Client: The target is a phospholipase from Prochlorococcus: MTLGGANVWTNFSYGYRNESPSGWLLSPDRTRLILFIRNKKSPRNSMRIFAHTYYANDLGEPMAIKSSTQMYLDNAWDKWHDLQLEGWTFEELELPESV

The starting minibinder is: RTAEEFILLLANYLDFDEFAIHIDEDSKGNFYFIFAANGSDDEEIIEESGGSNTLRIPFDPDSEDYSKNFKSIIKKFKKFKKKQ

Predicted complex (target, then binder):
């Protein structure tokens, strides 16, 4: 299935799907974005995932950081899936320069 | 060094699954880093009487020297964790 091109599908399939939750989720009310990103300092057998919450602007883009937390991989997957069940949507946005 | 860069550096010192770091501005324009239990809602974070359940650390967003504050903040956070 192609959603906007082969590059989008390929990144979703290979880079994000099997190792850890990765990328942006936008809140249903479009006021928040959460970036899930692997803590590169964490070992693979005990992987840790950051969840950085940002305020979102009217265009659905991240503005100021609101909060940050770190969780083990299993809890990160649970949060990732739970947020989507609550109506959060995946967004293809660039990483902030500070990340 | 922006406050965003600073909070991201601080996030490496969180206990996994237990705490989050927030940035908050009070009604007087003072800024705080707030360490709180993971899953705390905004109302819980805003309450100034959160006492032993949160750690609020004032910071100056216009300061250019966050490295000095970093070591002090980490020391306070480690002490706060021991009291939990």
């Amino acid at each position: 299935m192609t959603l906007g091109g082969a590059n989008v599908w390929t990144n979703f399939s290979y880079g994000y799907r099997n190792e850890s939750p990765s990328g942006w989720l936008l809140s249903p009310d479009r006021t928040r974005l959460i970036l899930f990103i692997r803590n590169k300092k964490s070992p693979r057998n005990s992987m840790r995932i950051f969840a950085h919450t940002y305020y979102a602007n009217d265009l659905g883009e991240p503005m100021a950081i609101k909060s940050s937390t770190q969780m083990y991989l299993d809890n990160a997957w649970d949060k990732w899936h739970d947020l989507q069940l609550e109506g959060w949507t995946f967004e293809e946005l660039e990483l902030p320069e500070s990340v | 060094r922006t406050a965003e860069e600073f909070i991201l550096l601080l996030a490496n010192y969180l206990d996994f699954d237990e705490f989050a770091i927030h940035i908050d501005e009070d009604s007087k324009g003072n800024f705080y880093f707030i360490f709180a239990a993971n899953g705390s809602d905004d109302e819980e974070i805003i309450e100034e009487s959160g006492g032993s359940n949160t750690l609020r650390i004032p910071f100056d967003p216009d300061s250019e020297d966050y490295s000095k504050n970093f070591k002090s903040i980490i020391k306070k956070f480690k002490k706060f964790k021991k009291k939990q």

Consultant: Every structure and outcome here is computed by a prediction model, not measured in an assay.

Client: The first mutant carries p.Asp17Tyr and p.Ile21Gln. What happens?

Consultant: Binder Asp17, in a loop, rests against target Tyr72, while Ile21, in the first strand, shares a backbone hydrogen bond with target Ser68. The mutant ranks far worse than the start and cannot be placed reliably on the target. Either swap could be responsible.

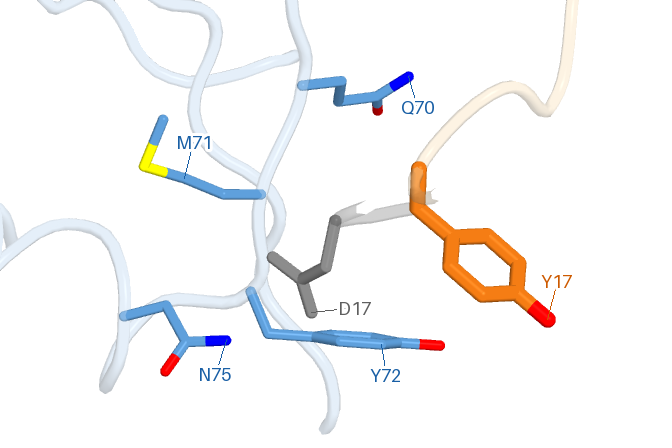
The p.Asp17Tyr swap near target Gln70, Met71 and Tyr72, with the old side chain gray, the new one orange and the target blue. Here and below, any dashes link polar atoms that lie close in one sampled model; the description keeps to bonds found in a majority of the models.

Client: What about p.Asp17Trp with p.Asn38Ser?

Consultant: Binder Asp17 again starts beside target Tyr72; loop residue Asn38 has no stable contact. Computed binding drops sharply, and the docking is again uncertain. A bulky ring may fit poorly at 17, though neither mutant tests that alone.

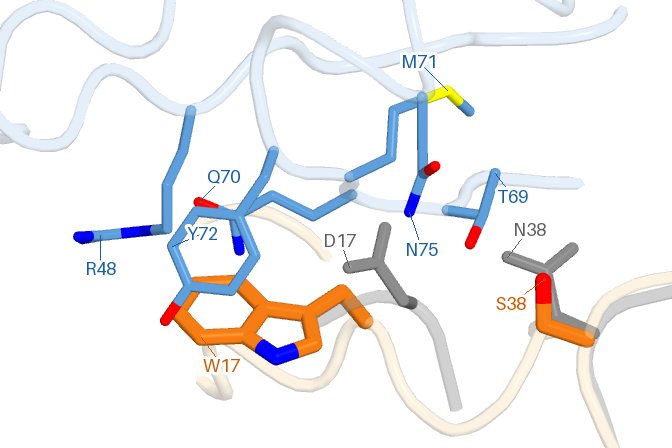
The p.Asp17Trp and p.Asn38Ser swaps with target Arg48, Gln70 and Tyr72.

Client: And p.Asp17Lys with p.Ala20Ile?

Consultant: Alongside Asp17, this changes binder Ala20, a strand residue touching target Thr69. Predicted binding is greatly reduced, with no dependable placement. Both replacements are larger, so crowding is plausible. The start remains the working design.

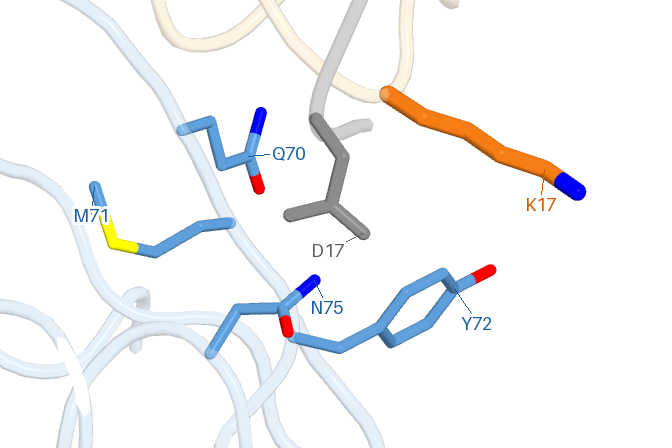
The p.Asp17Lys swap near target Gln70, Tyr72 and Asn75.

Client: How do p.Asp17Pro and p.Ala20Ser fare?

Consultant: The same contacts, with target Tyr72 and Thr69, are at stake. This mutant ranks better and becomes the working design. Binder Pro17 and Ser20 keep those contacts, and the Pro17 backbone accepts a hydrogen bond from target Gln70, although binder Ile23 loses its backbone bond to target Lys66. Compact, rigid proline may brace the loop where the larger residues could not, but serine could contribute too.

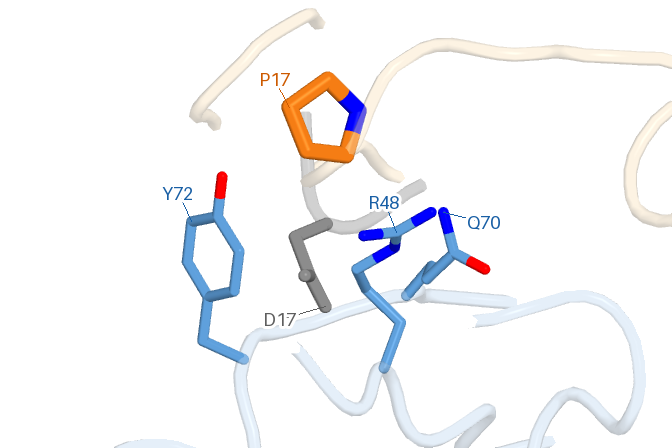
The p.Asp17Pro swap with target Arg48, Gln70 and Tyr72.

Client: What do p.Phe16Met and p.Glu18Lys do?

Consultant: Binder Phe16 hydrogen-bonds through its backbone to target Gln70. Glu18, opening the strand, touches target Met71 and Tyr72 and hydrogen-bonds to the Tyr72 backbone and Asn75. Predicted binding is essentially unchanged, so neither swap is kept. Met16 lies against target Thr69 and Gln70, Lys18 pairs backbones with Gln70, and binder Asp15 gains a salt bridge to target Arg48. Losses, including binder Asp41's salt bridge to target Lys79, may offset these gains.

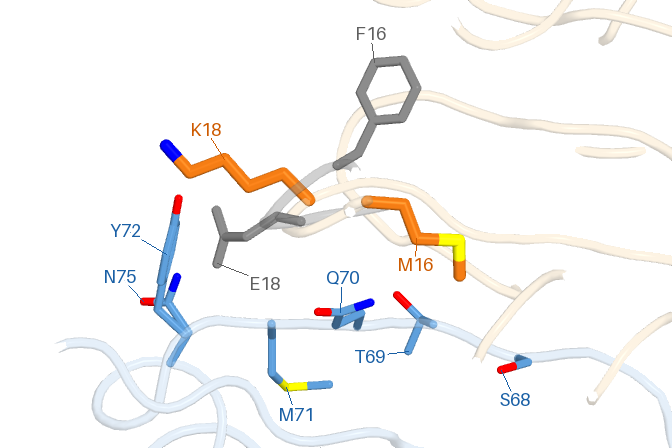
The p.Glu18Lys and p.Phe16Met swaps along target Ser68 to Tyr72.

Client: Suppose we take p.Glu18Gly with p.Ile23Leu?

Consultant: That removes binder Glu18's side chain, which reaches target Met71, Tyr72 and Asn75, and alters strand residue Ile23, which only grazes target Lys66. Computed binding goes up greatly, and both swaps enter the working design.

Gly18 and Leu23 form backbone hydrogen bonds with target Gln70 and Lys66 respectively. Binder Phe16 settles against target Phe50 and Ser68, and Asp15 bridges to target Arg48, while the Pro17 hydrogen bond and Asp41 salt bridge disappear. Glycine may let the loop seat better while leucine secures the strand's other end. The Lys18 mutant also had the Gln70 and Arg48 links, so those alone seem insufficient.

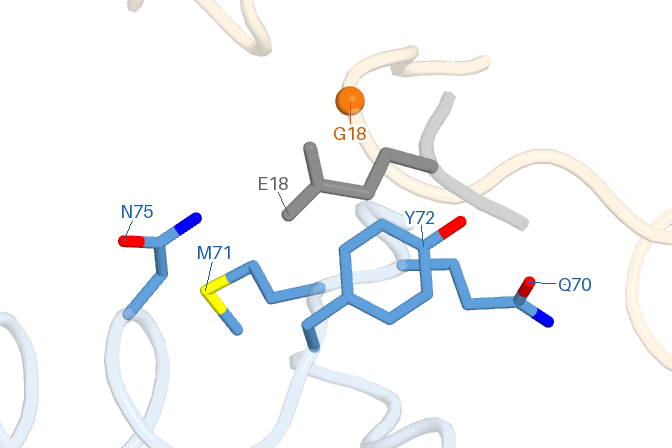
The p.Glu18Gly swap beside target Gln70, Met71, Tyr72 and Asn75.

Client: What follows from p.Leu14Phe and p.Leu23Glu?

Consultant: Binder Leu14, in the loop, just brushes target Gln70; Leu23 holds the backbone bond to target Lys66. The pair is computed to be strongly unfavorable. Neither new residue keeps a stable contact, the binder shifts, and its Ile7 and Phe16 leave target Ile65 and Phe50 respectively. The strand may need a hydrophobic residue at 23 to stay aligned, although Phe14 could share the blame.

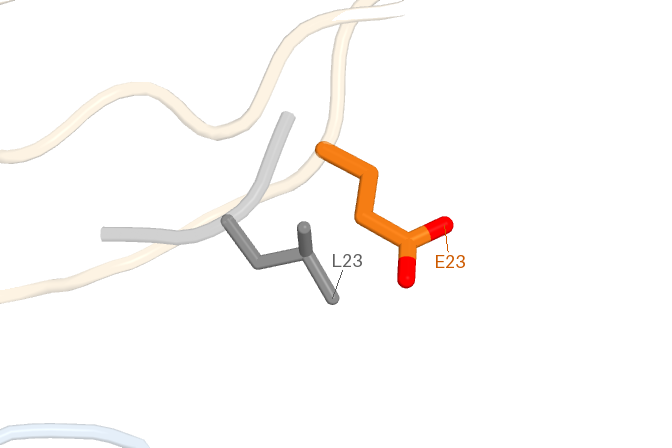
The p.Leu23Glu swap, with no target residue close enough to draw.

Client: How about p.Asn12Tyr with p.Asp15Arg?

Consultant: Binder Asn12, in the first helix, makes a backbone hydrogen bond to target Lys41, and Asp15 pairs with target Arg48. The mutant ranks far worse, and its position on the target is unresolved. Replacing an attraction with two facing positive charges is a likely cause, though tyrosine's bulk may also matter.

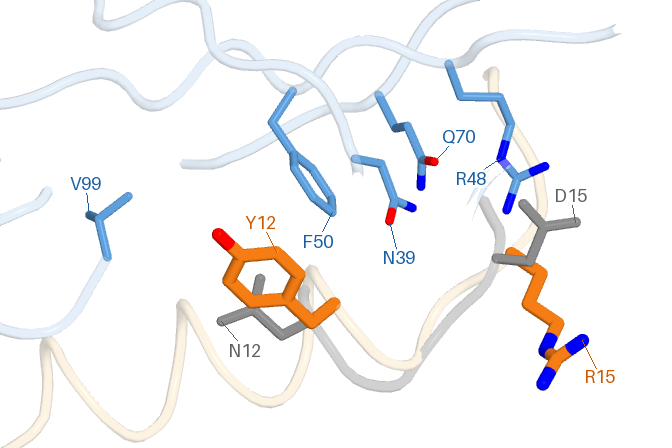
The p.Asn12Tyr and p.Asp15Arg swaps near target Asn39, Arg48 and Phe50.

Client: And p.Glu4Gln with p.Ile7Leu?

Consultant: Both sit in the binder's first helix, Glu4 against target Ala64 and Ile65, and Ile7 against Ile65 and Ser67. Predicted binding is improved, and the working design takes both. Gln4 retains only Ile65, while Leu7 keeps both partners, so the contacts do not explain the gain. Leucine's greater preference for helices, or removing a charge beside a hydrophobic residue, might help.

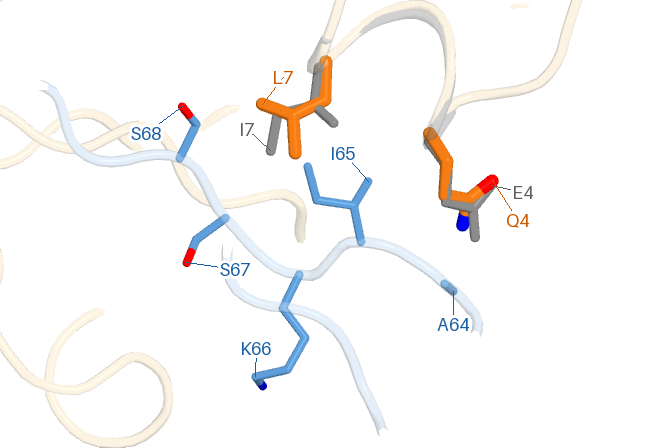
The p.Ile7Leu and p.Glu4Gln swaps along target Ala64 to Ser68.

Client: What comes of p.Gly51Ser and p.Asp62Asn?

Consultant: Neither binder loop residue has a lasting target contact. Computed binding holds about level, and the swaps are left behind. The replacements make no stable contacts either, which probably explains it.

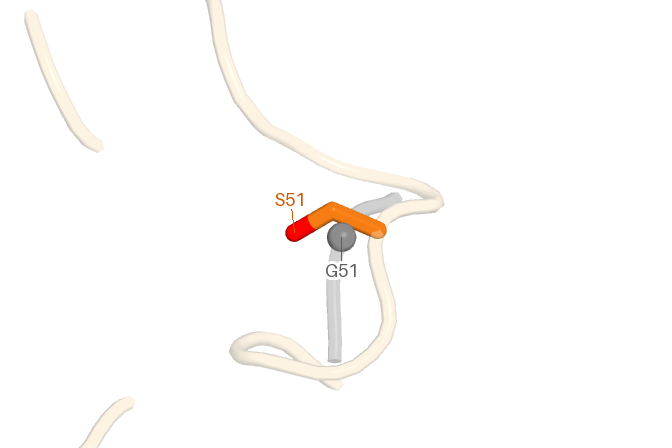
The p.Gly51Ser swap, with no target residue within drawing range.

Client: Where do p.Gly18Val and p.Glu43Thr lead?

Consultant: Binder Gly18 pairs backbones with target Gln70, and Glu43, in the second helix, forms a salt bridge with target Arg32. The swaps are expected to reduce affinity greatly. Val18 touches target Tyr72 instead, and Thr43 has no stable partner. Despite some new contacts, binder Asp15 loses target Arg48 and Phe16 leaves target Phe50 and Ser68. That loop arrangement may depend on glycine, but the lost Arg32 bridge could be costly too.

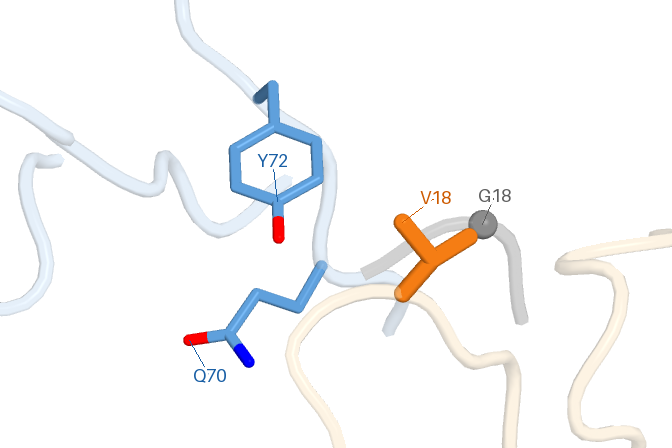
The p.Gly18Val swap beside target Gln70 and Tyr72.

Client: What of p.Ser27Asp with p.Phe31Ile?

Consultant: Binder Ser27, in a loop, and Phe31, in the second strand, make no persistent target contact. The mutant ranks about the same and is set aside. The new residues also stay unengaged, so the interface presumably feels little difference.

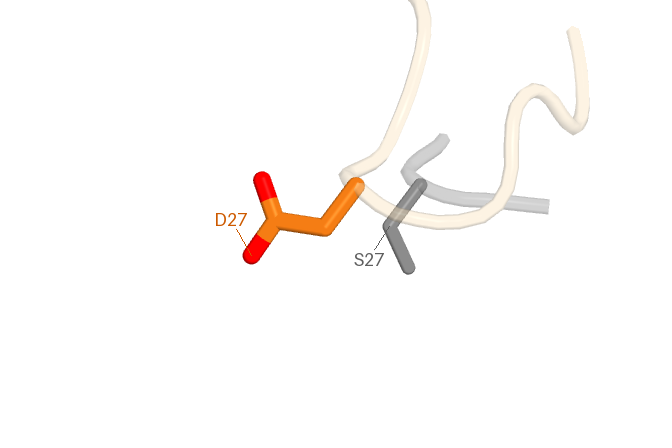
The p.Ser27Asp swap, with no target residue near enough to show.

Client: How do p.His22Asp and p.Lys82Ala compare?

Consultant: Binder His22, in the first strand, leans on target Ser67; Lys82, in the third helix, has no regular partner. Predicted binding hardly moves, so the working design stands. Asp22 keeps Ser67 and gains a salt bridge to target Lys66, but binder Asp42 loses its bridge to that lysine and its hydrogen bond to Ser67. One acid apparently just substitutes for another.

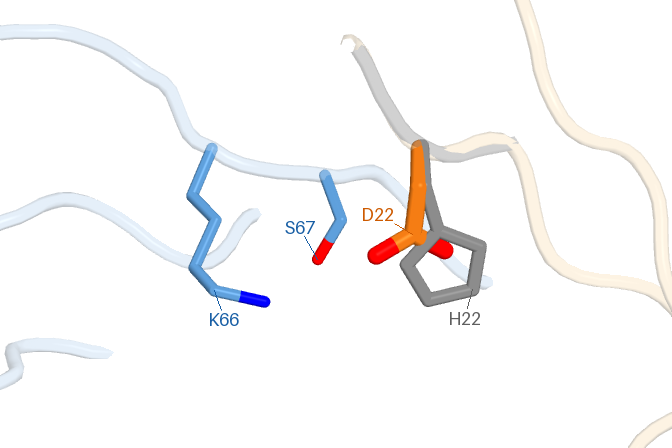
The p.His22Asp swap with target Lys66 and Ser67.

Client: And p.Ile21Val with p.Gly39Asn?

Consultant: Binder Ile21 pairs backbones with target Ser68, and loop residue Gly39 skims target Thr69. The pair is computed to be roughly neutral and is not adopted. Asn39 has no stable contact, while Val21 preserves the hydrogen bond, probably because valine, like isoleucine, is branched and suits strands.

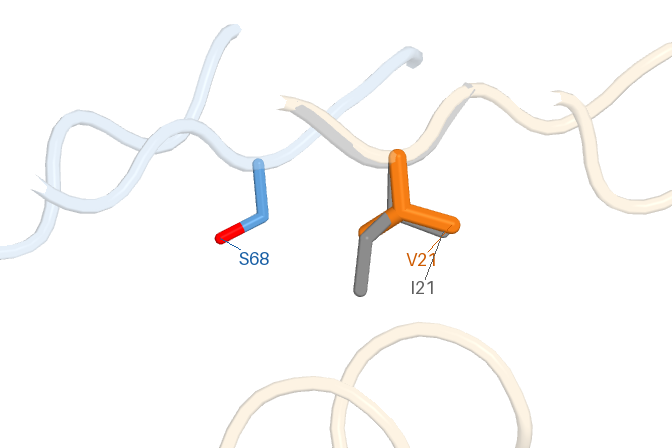
The p.Ile21Val swap opposite target Ser68.

Client: What happens with p.Phe19Leu and p.Asp62Lys?

Consultant: Binder Phe19, in the first strand, shares a backbone hydrogen bond with target Gln70; Asp62 has no steady partner. Computed binding goes down. Leu19 keeps the bond and Lys62 stays unengaged, but binder Phe16 loses target Phe50, Ser68 and Thr69. New contacts from binder Asn12 and Asp15 evidently do not compensate. The Phe19 ring may support the loop indirectly, though the charge reversal at 62 cannot be excluded.

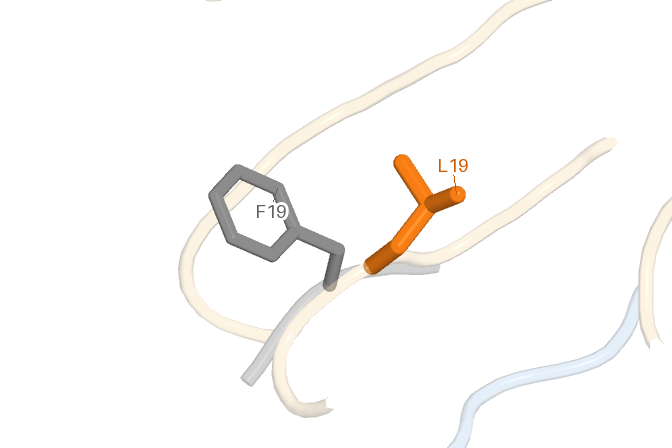
The p.Phe19Leu swap, with no target residue close enough to appear.

Client: What about p.Leu7Lys with p.Asp42Asn?

Consultant: Binder Leu7 touches target Ile65 and Ser67. Asp42, in the second helix, forms a salt bridge with target Lys66 and a hydrogen bond with Ser67. Predicted binding is much reduced. Lys7 keeps its neighbors and adds a hydrogen bond to target Ser68, but Asn42 loses its contacts, and binder Leu8 and Ser20 leave target His52 and Thr69 respectively. Leaving Lys66 without this acid, or putting charge in a hydrophobic patch, could each explain it.

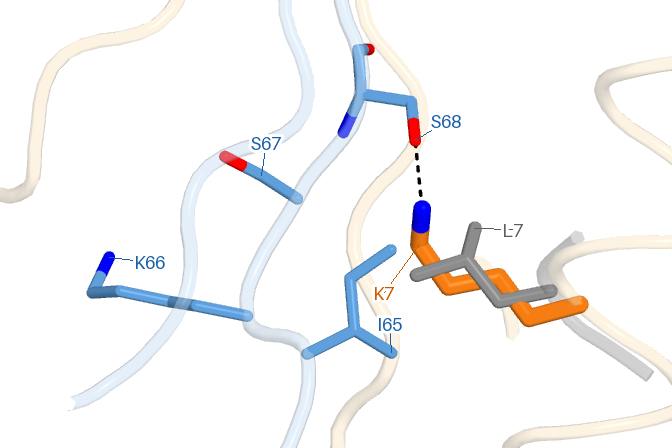
The p.Leu7Lys swap along target Ile65 to Ser68.

Client: Which design is best overall?

Consultant: The one combining p.Glu4Gln, p.Ile7Leu, p.Asp17Pro, p.Glu18Gly, p.Ala20Ser and p.Ile23Leu. It ranks far better than the start, with a confidently predicted interface: RTAQEFLLLLANYLDFPGFSIHLDEDSKGNFYFIFAANGSDDEEIIEESGGSNTLRIPFDPDSEDYSKNFKSIIKKFKKFKKKQ

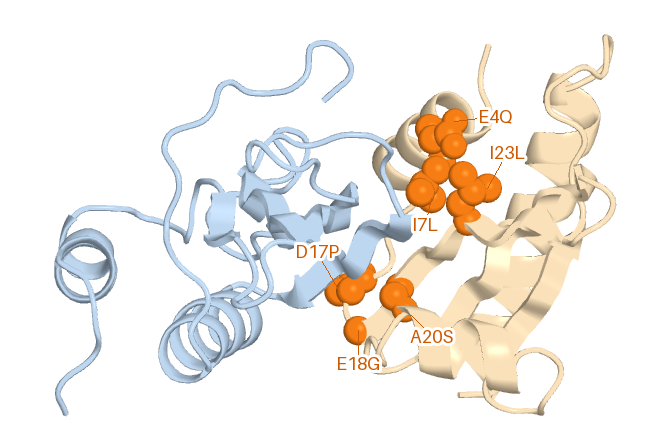
The final complex, with the target pale blue, the binder pale orange and the changed side chains as orange spheres.

Client: So what does this target want from a binder?

Consultant: The predictions favor a strand that pairs backbones with target Lys66, Ser68 and Gln70, through binder positions 23, 21, and 18 and 19. They favor leucine at 23, isoleucine or valine at 21, phenylalanine at 19 and a small residue at 20. Leading into that strand, Pro17 and Gly18 go with a loop that sets Phe16 against target Phe50.

On the binder's first helix, neutral Gln4 and hydrophobic Leu7 and Leu8 cover target Ile65, with Leu8 also reaching target His52. Acids at binder 15, 42 and 43 meet target Arg48, Lys66 and Arg32 respectively; one at 22 can apparently stand in for 42.

The predictions disfavor large residues at 17, valine at 18, lysine at 7, glutamate at 23, and leaving those basic target residues without acidic partners. Because every swap comes paired with another, these preferences remain inferences.